# Designing a minibinder for a CSN8/PSMD8/EIF3K domain protein

The target is a CSN8/PSMD8/EIF3K domain-containing protein from a bilaterian animal.

Target sequence: MVINNNIEKLAEDLEKQELEAPNGIPLPQIYAQLLAIYLYQNDLCNAKYLWKRIPVNVKSSNPELGNIWTVGQHMWKRDFPAIYKALNAVTWSDSVAEIMKILHGKAPCL

The site is largely helical. One part runs from target E12 to I25, including L19, and another from target D43 to R53, including Y49.

Starting binder, 72 residues: DDDDDLEDLVRPVRRMIRKFPEHSGQIVKLLLRALENFFLDDDDDDDDESPEELRGFIRSFFEKIRRIYFAQ

Predicted structure:
């Protein structure tokens, strides 16, 4: 899959879907994909902004979001062993599995 | 773990408004929701920031956003 060539376009499409969603609350998979993409891009400010705008009830109903953010927290700390452990600890849903796989391959370069 | 919370918001908010100027109103609504969560919940290490300083910082940030994007 050549997701790397179009990751910025995918991010923009997902951002647009969020902005067009009722009350700015898209389907949770939109949040999960965006969060994963921002981590892949090492855009930790965007990742943190996204994490902070996700409603608390959505976070509590969708634990995968917290699992993705845990990876992001370890990236903020540059704790590479913890990044790999967190990436390997979870069987990612189909919506983010490919993104998390390419993030895993990129982690040494972060 | 956490940088200055409001400084972390300025760059991505500005970038998103630049990409989607037609959605600037919705982007500000998302910002307000993010600020509410910053105010209610620090995800990592306790900071000992004063509630007064935080409230003043948030007010200043809202004033900047209002002037730039919601001028009357």
């Amino acid at each position: 899959m050549v997701i790397n060539n179009n990751i910025e376009k995918l991010a923009e499409d997902l951002e647009k879907q969020e902005l067009e969603a009722p009350n700015g609350i898209p389907l949770p998979q939109i949040y999960a994909q965006l969060l994963a993409i921002y981590l892949y891009q090492n855009d930790l400010c965007n990742a943190k902004y996204l994490w902070k705008r996700i409603p608390v009830n959505v976070k509590s109903s969708n634990p995968e979001l917290g699992n993705i953010w845990t990876v992001g927290q370890h990236m903020w700390k540059r704790d590479f062993p913890a990044i790999y452990k967190a990436l390997n600890a979870v069987t990612w849903s189909d919506s983010v599995a490919e993104i998390m796989k390419i993030l895993h391959g990129k982690a040494p370069c972060l | 773990d956490d940088d200055d919370d409001l400084e972390d918001l300025v760059r991505p908010v500005r970038r998103m408004i630049r990409k989607f100027p037609e959605h600037s109103g919705q982007i500000v609504k998302l910002l307000l929701r993010a600020l509410e969560n910053f105010f209610l919940d620090d995800d990592d290490d306790d900071d000992d920031e004063s509630p007064e300083e935080l409230r003043g910082f948030i007010r200043s940030f809202f004033e900047k956003i209002r002037r730039i994007y919601f001028a009357q």

All structures and binding outcomes here are computed by a model, and none is measured in an experiment. Replacements are always in the binder. Each step is compared with the baseline, the best design so far.

## Step 1

Problem: Binder A34, in helix 2, packs against target Y49, K52 and R53, and binder loop residue D43 hydrogen-bonds to target W51. Is the predicted binding worse after A34→Q/D43→W?

Solution: Yes, far worse, so the baseline stays. The model cannot place the variant reliably. Glutamine may overfill alanine's tight space, though the bulky tryptophan could also be responsible.

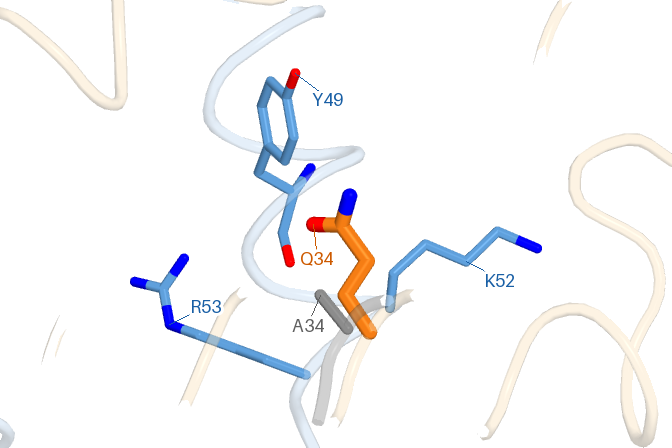
A34→Q beside target Y49, K52 and R53, with the old side chain gray, the new one orange and target residues blue. In every panel, a dashed line is a polar contact in that particular model; the description keeps to bonds found in a majority of the models.

## Step 2

Problem: Binder F20, in the loop after helix 1, rests on target E12, E15, K16 and L19. Binder L31 only grazes target Y49. After F20→L/L31→I, is binding predicted to be more or less avid?

Solution: Much less avid, it seems, and both are dropped. No dependable pose emerges. Leucine may cover less of the target helix than a flat ring does, but isoleucine's share is unknown.

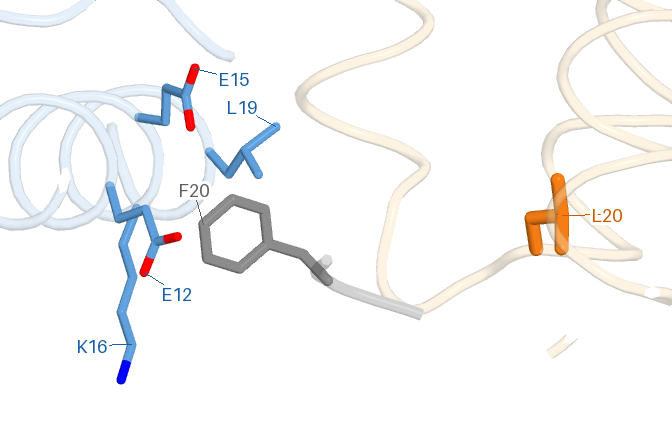
F20→L, laid onto the earlier pose, with target E12, E15, K16 and L19.

## Step 3

Problem: Binder L9, in helix 1, packs on target Y49, while binder loop residue D42 brushes target K52. Can you order L9→I/D42→E without expecting to lose binding?

Solution: Yes, predicted binding holds steady, and the baseline stays. Binder I9 still meets target Y49, and binder E42 has no lasting contact. Both replacements preserve the original chemistry, which probably explains the tolerance.

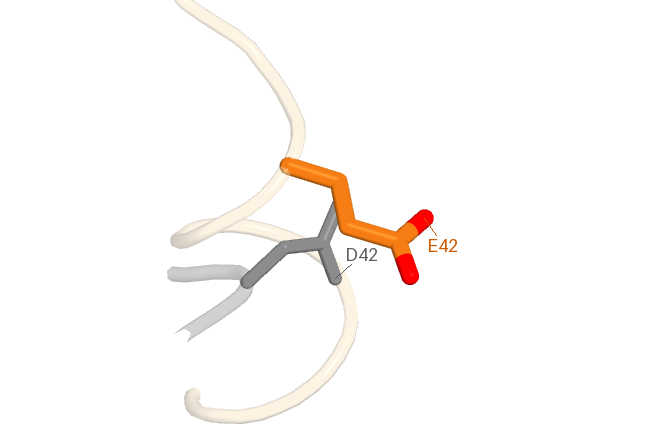
D42→E, with the old binder laid onto the new pose and no target residue near enough to draw.

## Step 4

Problem: Binder D8, in helix 1, grazes target C45, and binder D43 hydrogen-bonds to target W51. What is the predicted outcome of D8→A/D43→S?

Solution: No meaningful shift, so neither is kept. Binder A8 still grazes target C45, while binder S43 loses the hydrogen bond. That bond, made from a probably mobile acidic loop, appears dispensable.

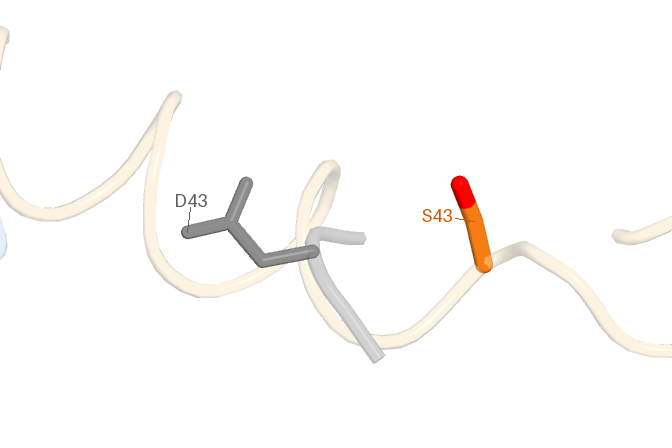
D43→S, with the old binder laid onto the new pose and no target residue in range.

## Step 5

Problem: Binder L9 lies against target Y49, and binder F20 against target E12, E15, K16 and L19. Is any binding benefit predicted from L9→I/F20→M?

Solution: None. The pair is a large predicted liability and is discarded. The binder has no trustworthy placement. Since L9→I is tolerated in step 3, suspicion falls on flexible methionine as a substitute for the rigid ring.

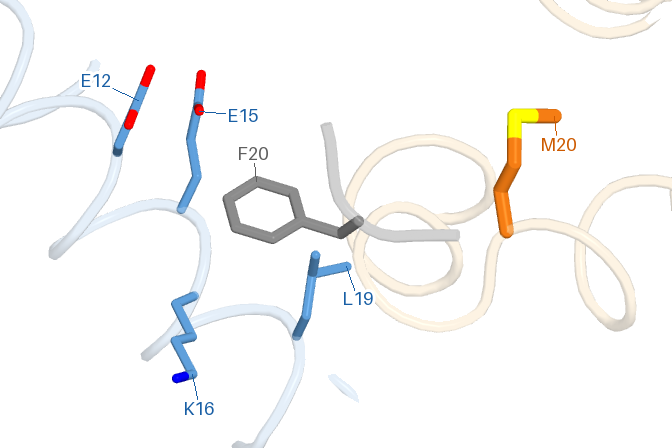
F20→M, laid onto the earlier pose, with target E12, E15, K16 and L19.

## Step 6

Problem: In helix 2, binder R33 hydrogen-bonds to the backbone of target N23, G24 and R53. Binder N37 packs on target K52 and bonds to its backbone. Does R33→M/N37→L make a worse predicted binder?

Solution: Yes, much worse, and the baseline stands. The pose becomes uncertain. Neither hydrophobic side chain can replace those hydrogen bonds, a likely cause, although the two effects cannot be separated.

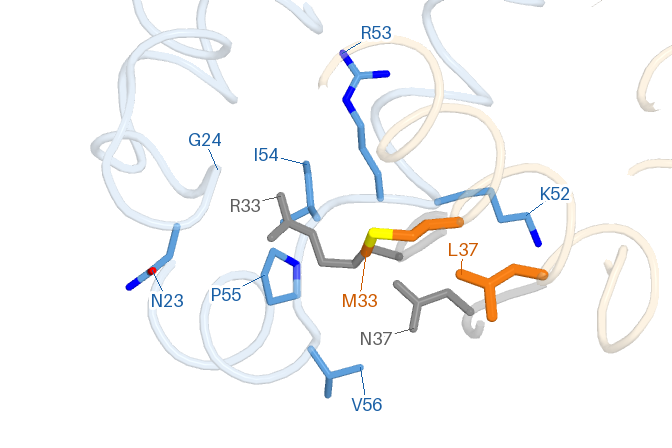
R33→M/N37→L with target N23, G24 and K52 through V56.

## Step 7

Problem: Binder F20 covers target E12, E15, K16 and L19, and binder R33 bonds to the backbone of target N23, G24 and R53. Does F20→M/R33→I give more or less avid binding in the model?

Solution: Far less avid, it seems, so neither carries forward. No convincing complex forms. Losing the ring or the arginine's hydrogen bonds could each explain this.

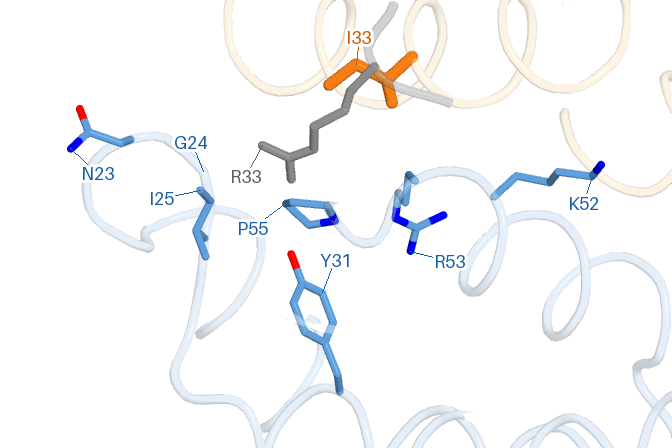
R33→I with target N23, G24, I25, Y31, K52, R53 and P55.

## Step 8

Problem: In helix 1, binder P12 packs on target N46 and Y49, and binder R15 forms a salt bridge with target D43. Can you order P12→F/R15→L without worrying about predicted binding?

Solution: No, binding likely drops, and the baseline stays. The model settles on no reliable pose. Leucine cannot form the salt bridge, and phenylalanine may fit poorly where compact proline sits.

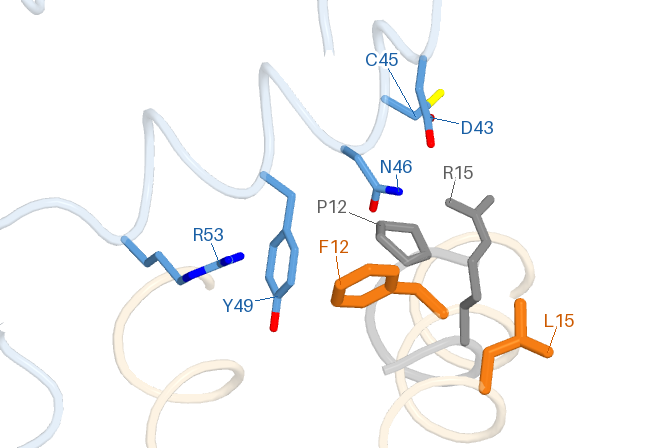
P12→F/R15→L with target D43, C45, N46, Y49 and R53.

## Step 9

Problem: Binder D1, at the chain's tip, has no stable target contact, while binder D43 bonds to target W51. What is the computed outcome of D1→E/D43→Y?

Solution: No meaningful shift, and neither is kept. Neither new residue holds on to the target. Binder position 43 tolerates both serine and tyrosine, which makes A34→Q the likelier cause in step 1.

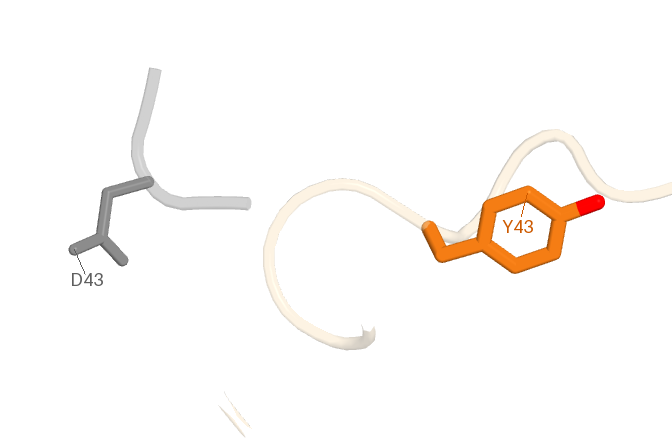
D43→Y, with the old binder laid onto the new pose and no target residue nearby.

## Step 10

Problem: Binder P12 sits on target N46 and Y49. Binder S24, in helix 2, makes no regular target contact. Does the model show any binding benefit from P12→I/S24→R?

Solution: Yes, a large predicted benefit, and this becomes the baseline. Binder I12 adds target C45 to proline's contacts, while binder R24 stays off the target. Elsewhere, binder H23 gains target E20, and binder V13, Q26 and L30 each lose a contact. Isoleucine plausibly fills the patch better and restores the helical backbone hydrogen bond that proline cannot donate, though arginine may also contribute.

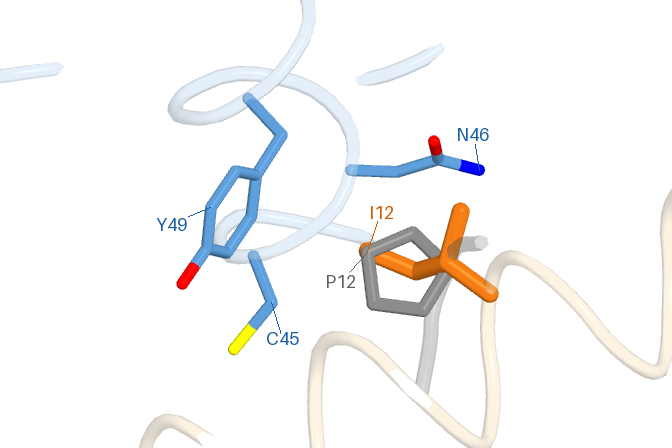
P12→I with target C45, N46 and Y49.

## Step 11

Problem: Binder F20 packs on target E12, E15, K16 and L19, and binder N37 bonds to the backbone of target K52. Is F20→E/N37→W predicted to bind worse than the baseline?

Solution: Yes, far worse, so both are dropped. The binder's position is unresolved. Glutamate sacrifices the ring and puts negative charge near two target glutamates, while tryptophan may be too bulky for asparagine's place.

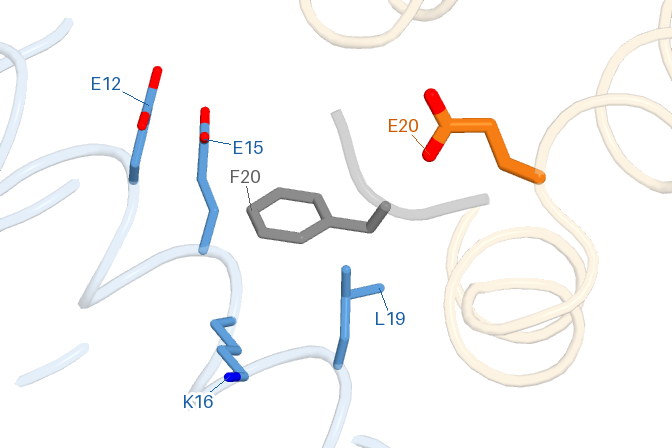
F20→E, laid onto the earlier pose, with target E12, E15, K16 and L19.

## Step 12

Problem: Neither binder D1 nor binder S60, in helix 3, touches the target consistently. After D1→S/S60→R, is modelled binding more or less avid?

Solution: More avid, it seems, and both enter the baseline. The new residues also stay off the target, so contacts do not explain the gain. Reducing this acidic binder's negative charge is one possibility.

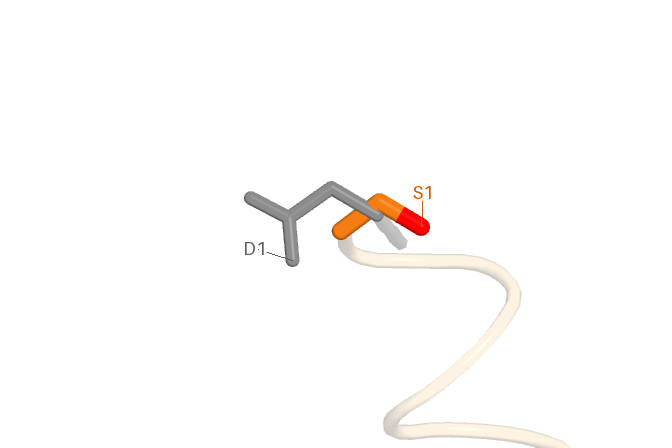
D1→S, with no target residue close enough to draw.

## Step 13

Problem: Binder I12 packs on target C45, N46 and Y49, and binder F20 on target E12, E15, K16 and L19. Can you order I12→A/F20→Y and expect to keep binding?

Solution: No, predicted binding drops, and the baseline stands. Binder A12 reaches only target Y49. Binder Y20 keeps most of the ring's packing and adds hydrogen bonds to target E15 and the backbone of target E12. Alanine's reduced coverage is a plausible cause, but tyrosine is not tested alone.

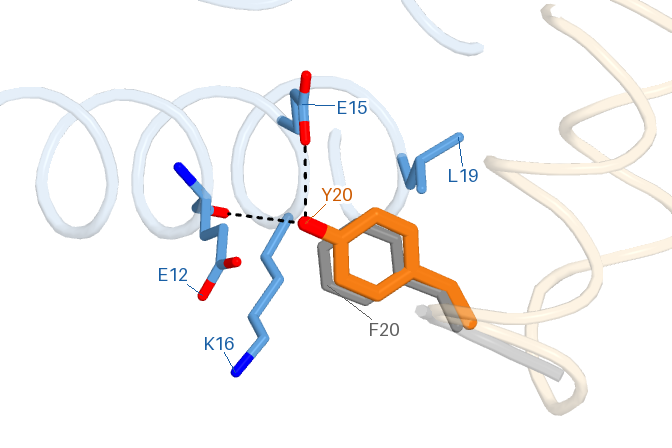
F20→Y with target E12, E15, K16 and L19.

## Step 14

Problem: Binder D5, in helix 1, forms a salt bridge with target K48 and a backbone hydrogen bond to target Y49. Binder F57, in helix 3, has no persistent target contact. What is the predicted outcome of D5→E/F57→M?

Solution: No meaningful shift, so the baseline stays. Binder E5 retains both interactions and adds another hydrogen bond to target Y49, while binder M57 stays off the target. Packing lost at binder L31 and F38 may offset the extra bond.

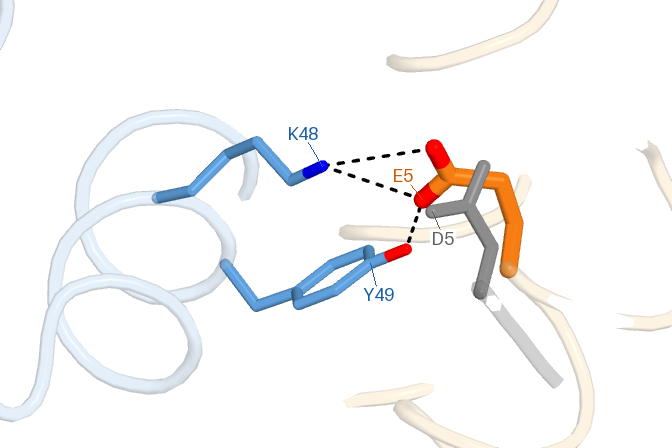
D5→E with target K48 and Y49.

## Step 15

Problem: Binder I12 covers target C45, N46 and Y49, and binder R15 pairs with target D43. Is there any predicted benefit from I12→F/R15→K?

Solution: None. It is a predicted liability and is discarded. Binder F12 packs only on target N46, and binder K15 loses the salt bridge despite its positive charge. Binder D5 and L31 also lose contacts. The ring may fit badly, or lysine may lack arginine's reach; as in step 8, both positions change together.

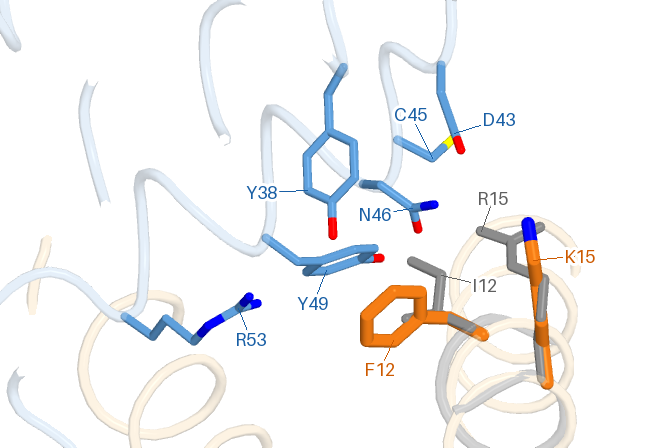
I12→F/R15→K with target Y38, D43, C45, N46, Y49 and R53.

## Step 16

Problem: Binder M16, in helix 1, packs on target E15 and L19, and binder F38, in helix 2, on target K52. Is the predicted binding worse after M16→I/F38→A?

Solution: No, it is about the same, and neither is kept. Binder I16 only skims target L19, binder A38 still meets target K52, and binder R33 gains a hydrogen bond to target Y31. Neither original side chain appears essential.

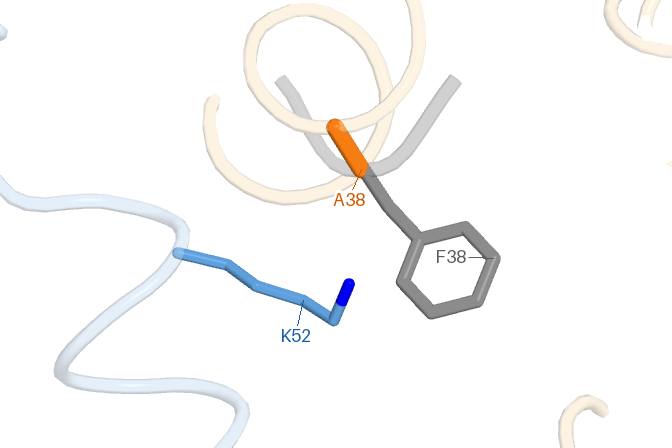
F38→A with target K52.

## Step 17

Problem: Binder K19, in helix 1, packs on target E12 and forms a salt bridge with target E15. Binder F38 leans on target K52. After K19→M/F38→Y, is predicted binding more or less avid?

Solution: Apparently neither, so the baseline stays. Both packing contacts survive. Binder R15 switches from target D43 to target E15, perhaps compensating for the lost lysine and suggesting that its original bridge is replaceable.

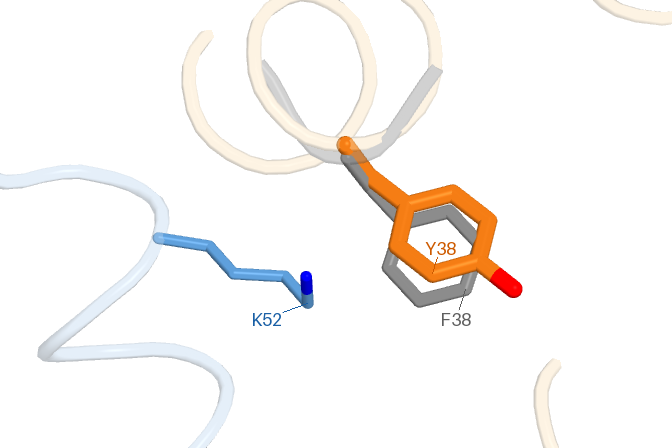
F38→Y with target K52.

## Step 18

Problem: Binder L9 packs on target Y49, and binder loop residue D41 brushes target K52. Can you order L9→M/D41→E without a predicted loss?

Solution: Yes, binding should hold steady in the model, and the baseline stays. Binder M9 keeps target Y49, while binder E41 grazes target V56 and K59. Position 9 seems content with several similarly sized hydrophobic side chains.

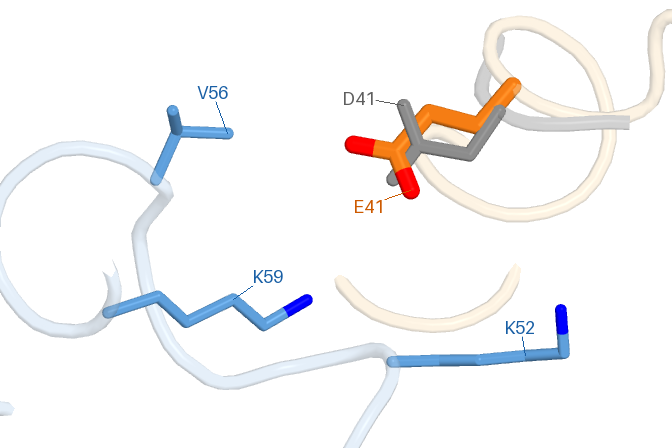
D41→E with target K52, V56 and K59.

## Step 19

Problem: Binder I12 packs on target C45, N46 and Y49. Binder L31, in helix 2, now packs on target Y49 too. What is the predicted outcome of I12→M/L31→Y?

Solution: An improvement, and both are kept. Binder M12 retains all three contacts, while binder Y31 packs on target Y49 and adds a hydrogen bond to target N46. Binder D5 loses its salt bridge, and binder L30 trades target G24 for R53. Tyrosine's ring and hydroxyl plausibly suit this partly polar patch, though methionine may share the credit.

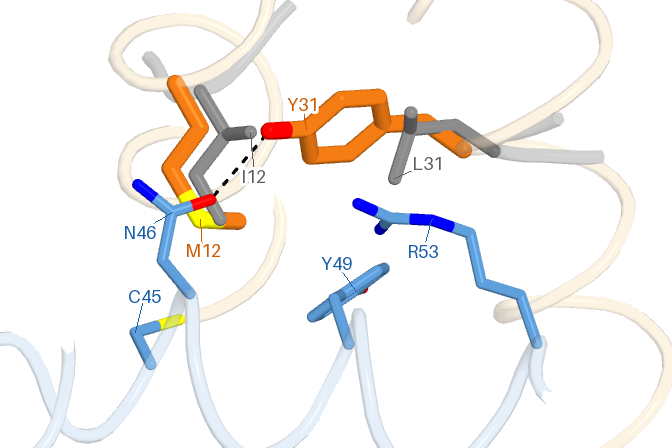
I12→M/L31→Y with target C45, N46, Y49 and R53.

## What this target wants

The best design comes from step 19 and differs from the start by D1→S/P12→M/S24→R/L31→Y/S60→R. Its predicted binding is far better than the start's, with a confidently modelled interface.

Final binder: SDDDDLEDLVRMVRRMIRKFPEHRGQIVKLYLRALENFFLDDDDDDDDESPEELRGFIRRFFEKIRRIYFAQ

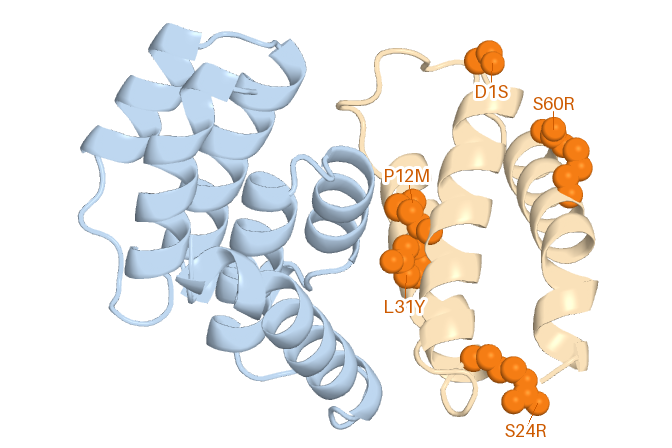
The final complex, with the target pale blue, the binder pale orange and side chains that differ from the start as orange spheres.

Around target C45, N46 and Y49, the predictions favor a medium-sized, nonaromatic hydrophobic residue at binder position 12, such as isoleucine or methionine. They also favor tyrosine at binder 31, tested only alongside methionine at 12. Leucine, isoleucine or methionine serves at binder 9.

On the target helix bearing E12, E15, K16 and L19, they favor phenylalanine at binder 20. Every variant without an aromatic ring there fares far worse, though always with a second replacement. Near target K52 and R53, they favor keeping small binder A34 between the backbone hydrogen-bonding residues R33 and N37.

Binder positions 16, 19, 38 and 41 to 43 appear forgiving. The predictions argue against alanine or phenylalanine at binder 12, hydrophobic substitutes at 33 and 37, glutamine at 34, and leucine or lysine at 15, with the caution that each is seen only as half of a pair.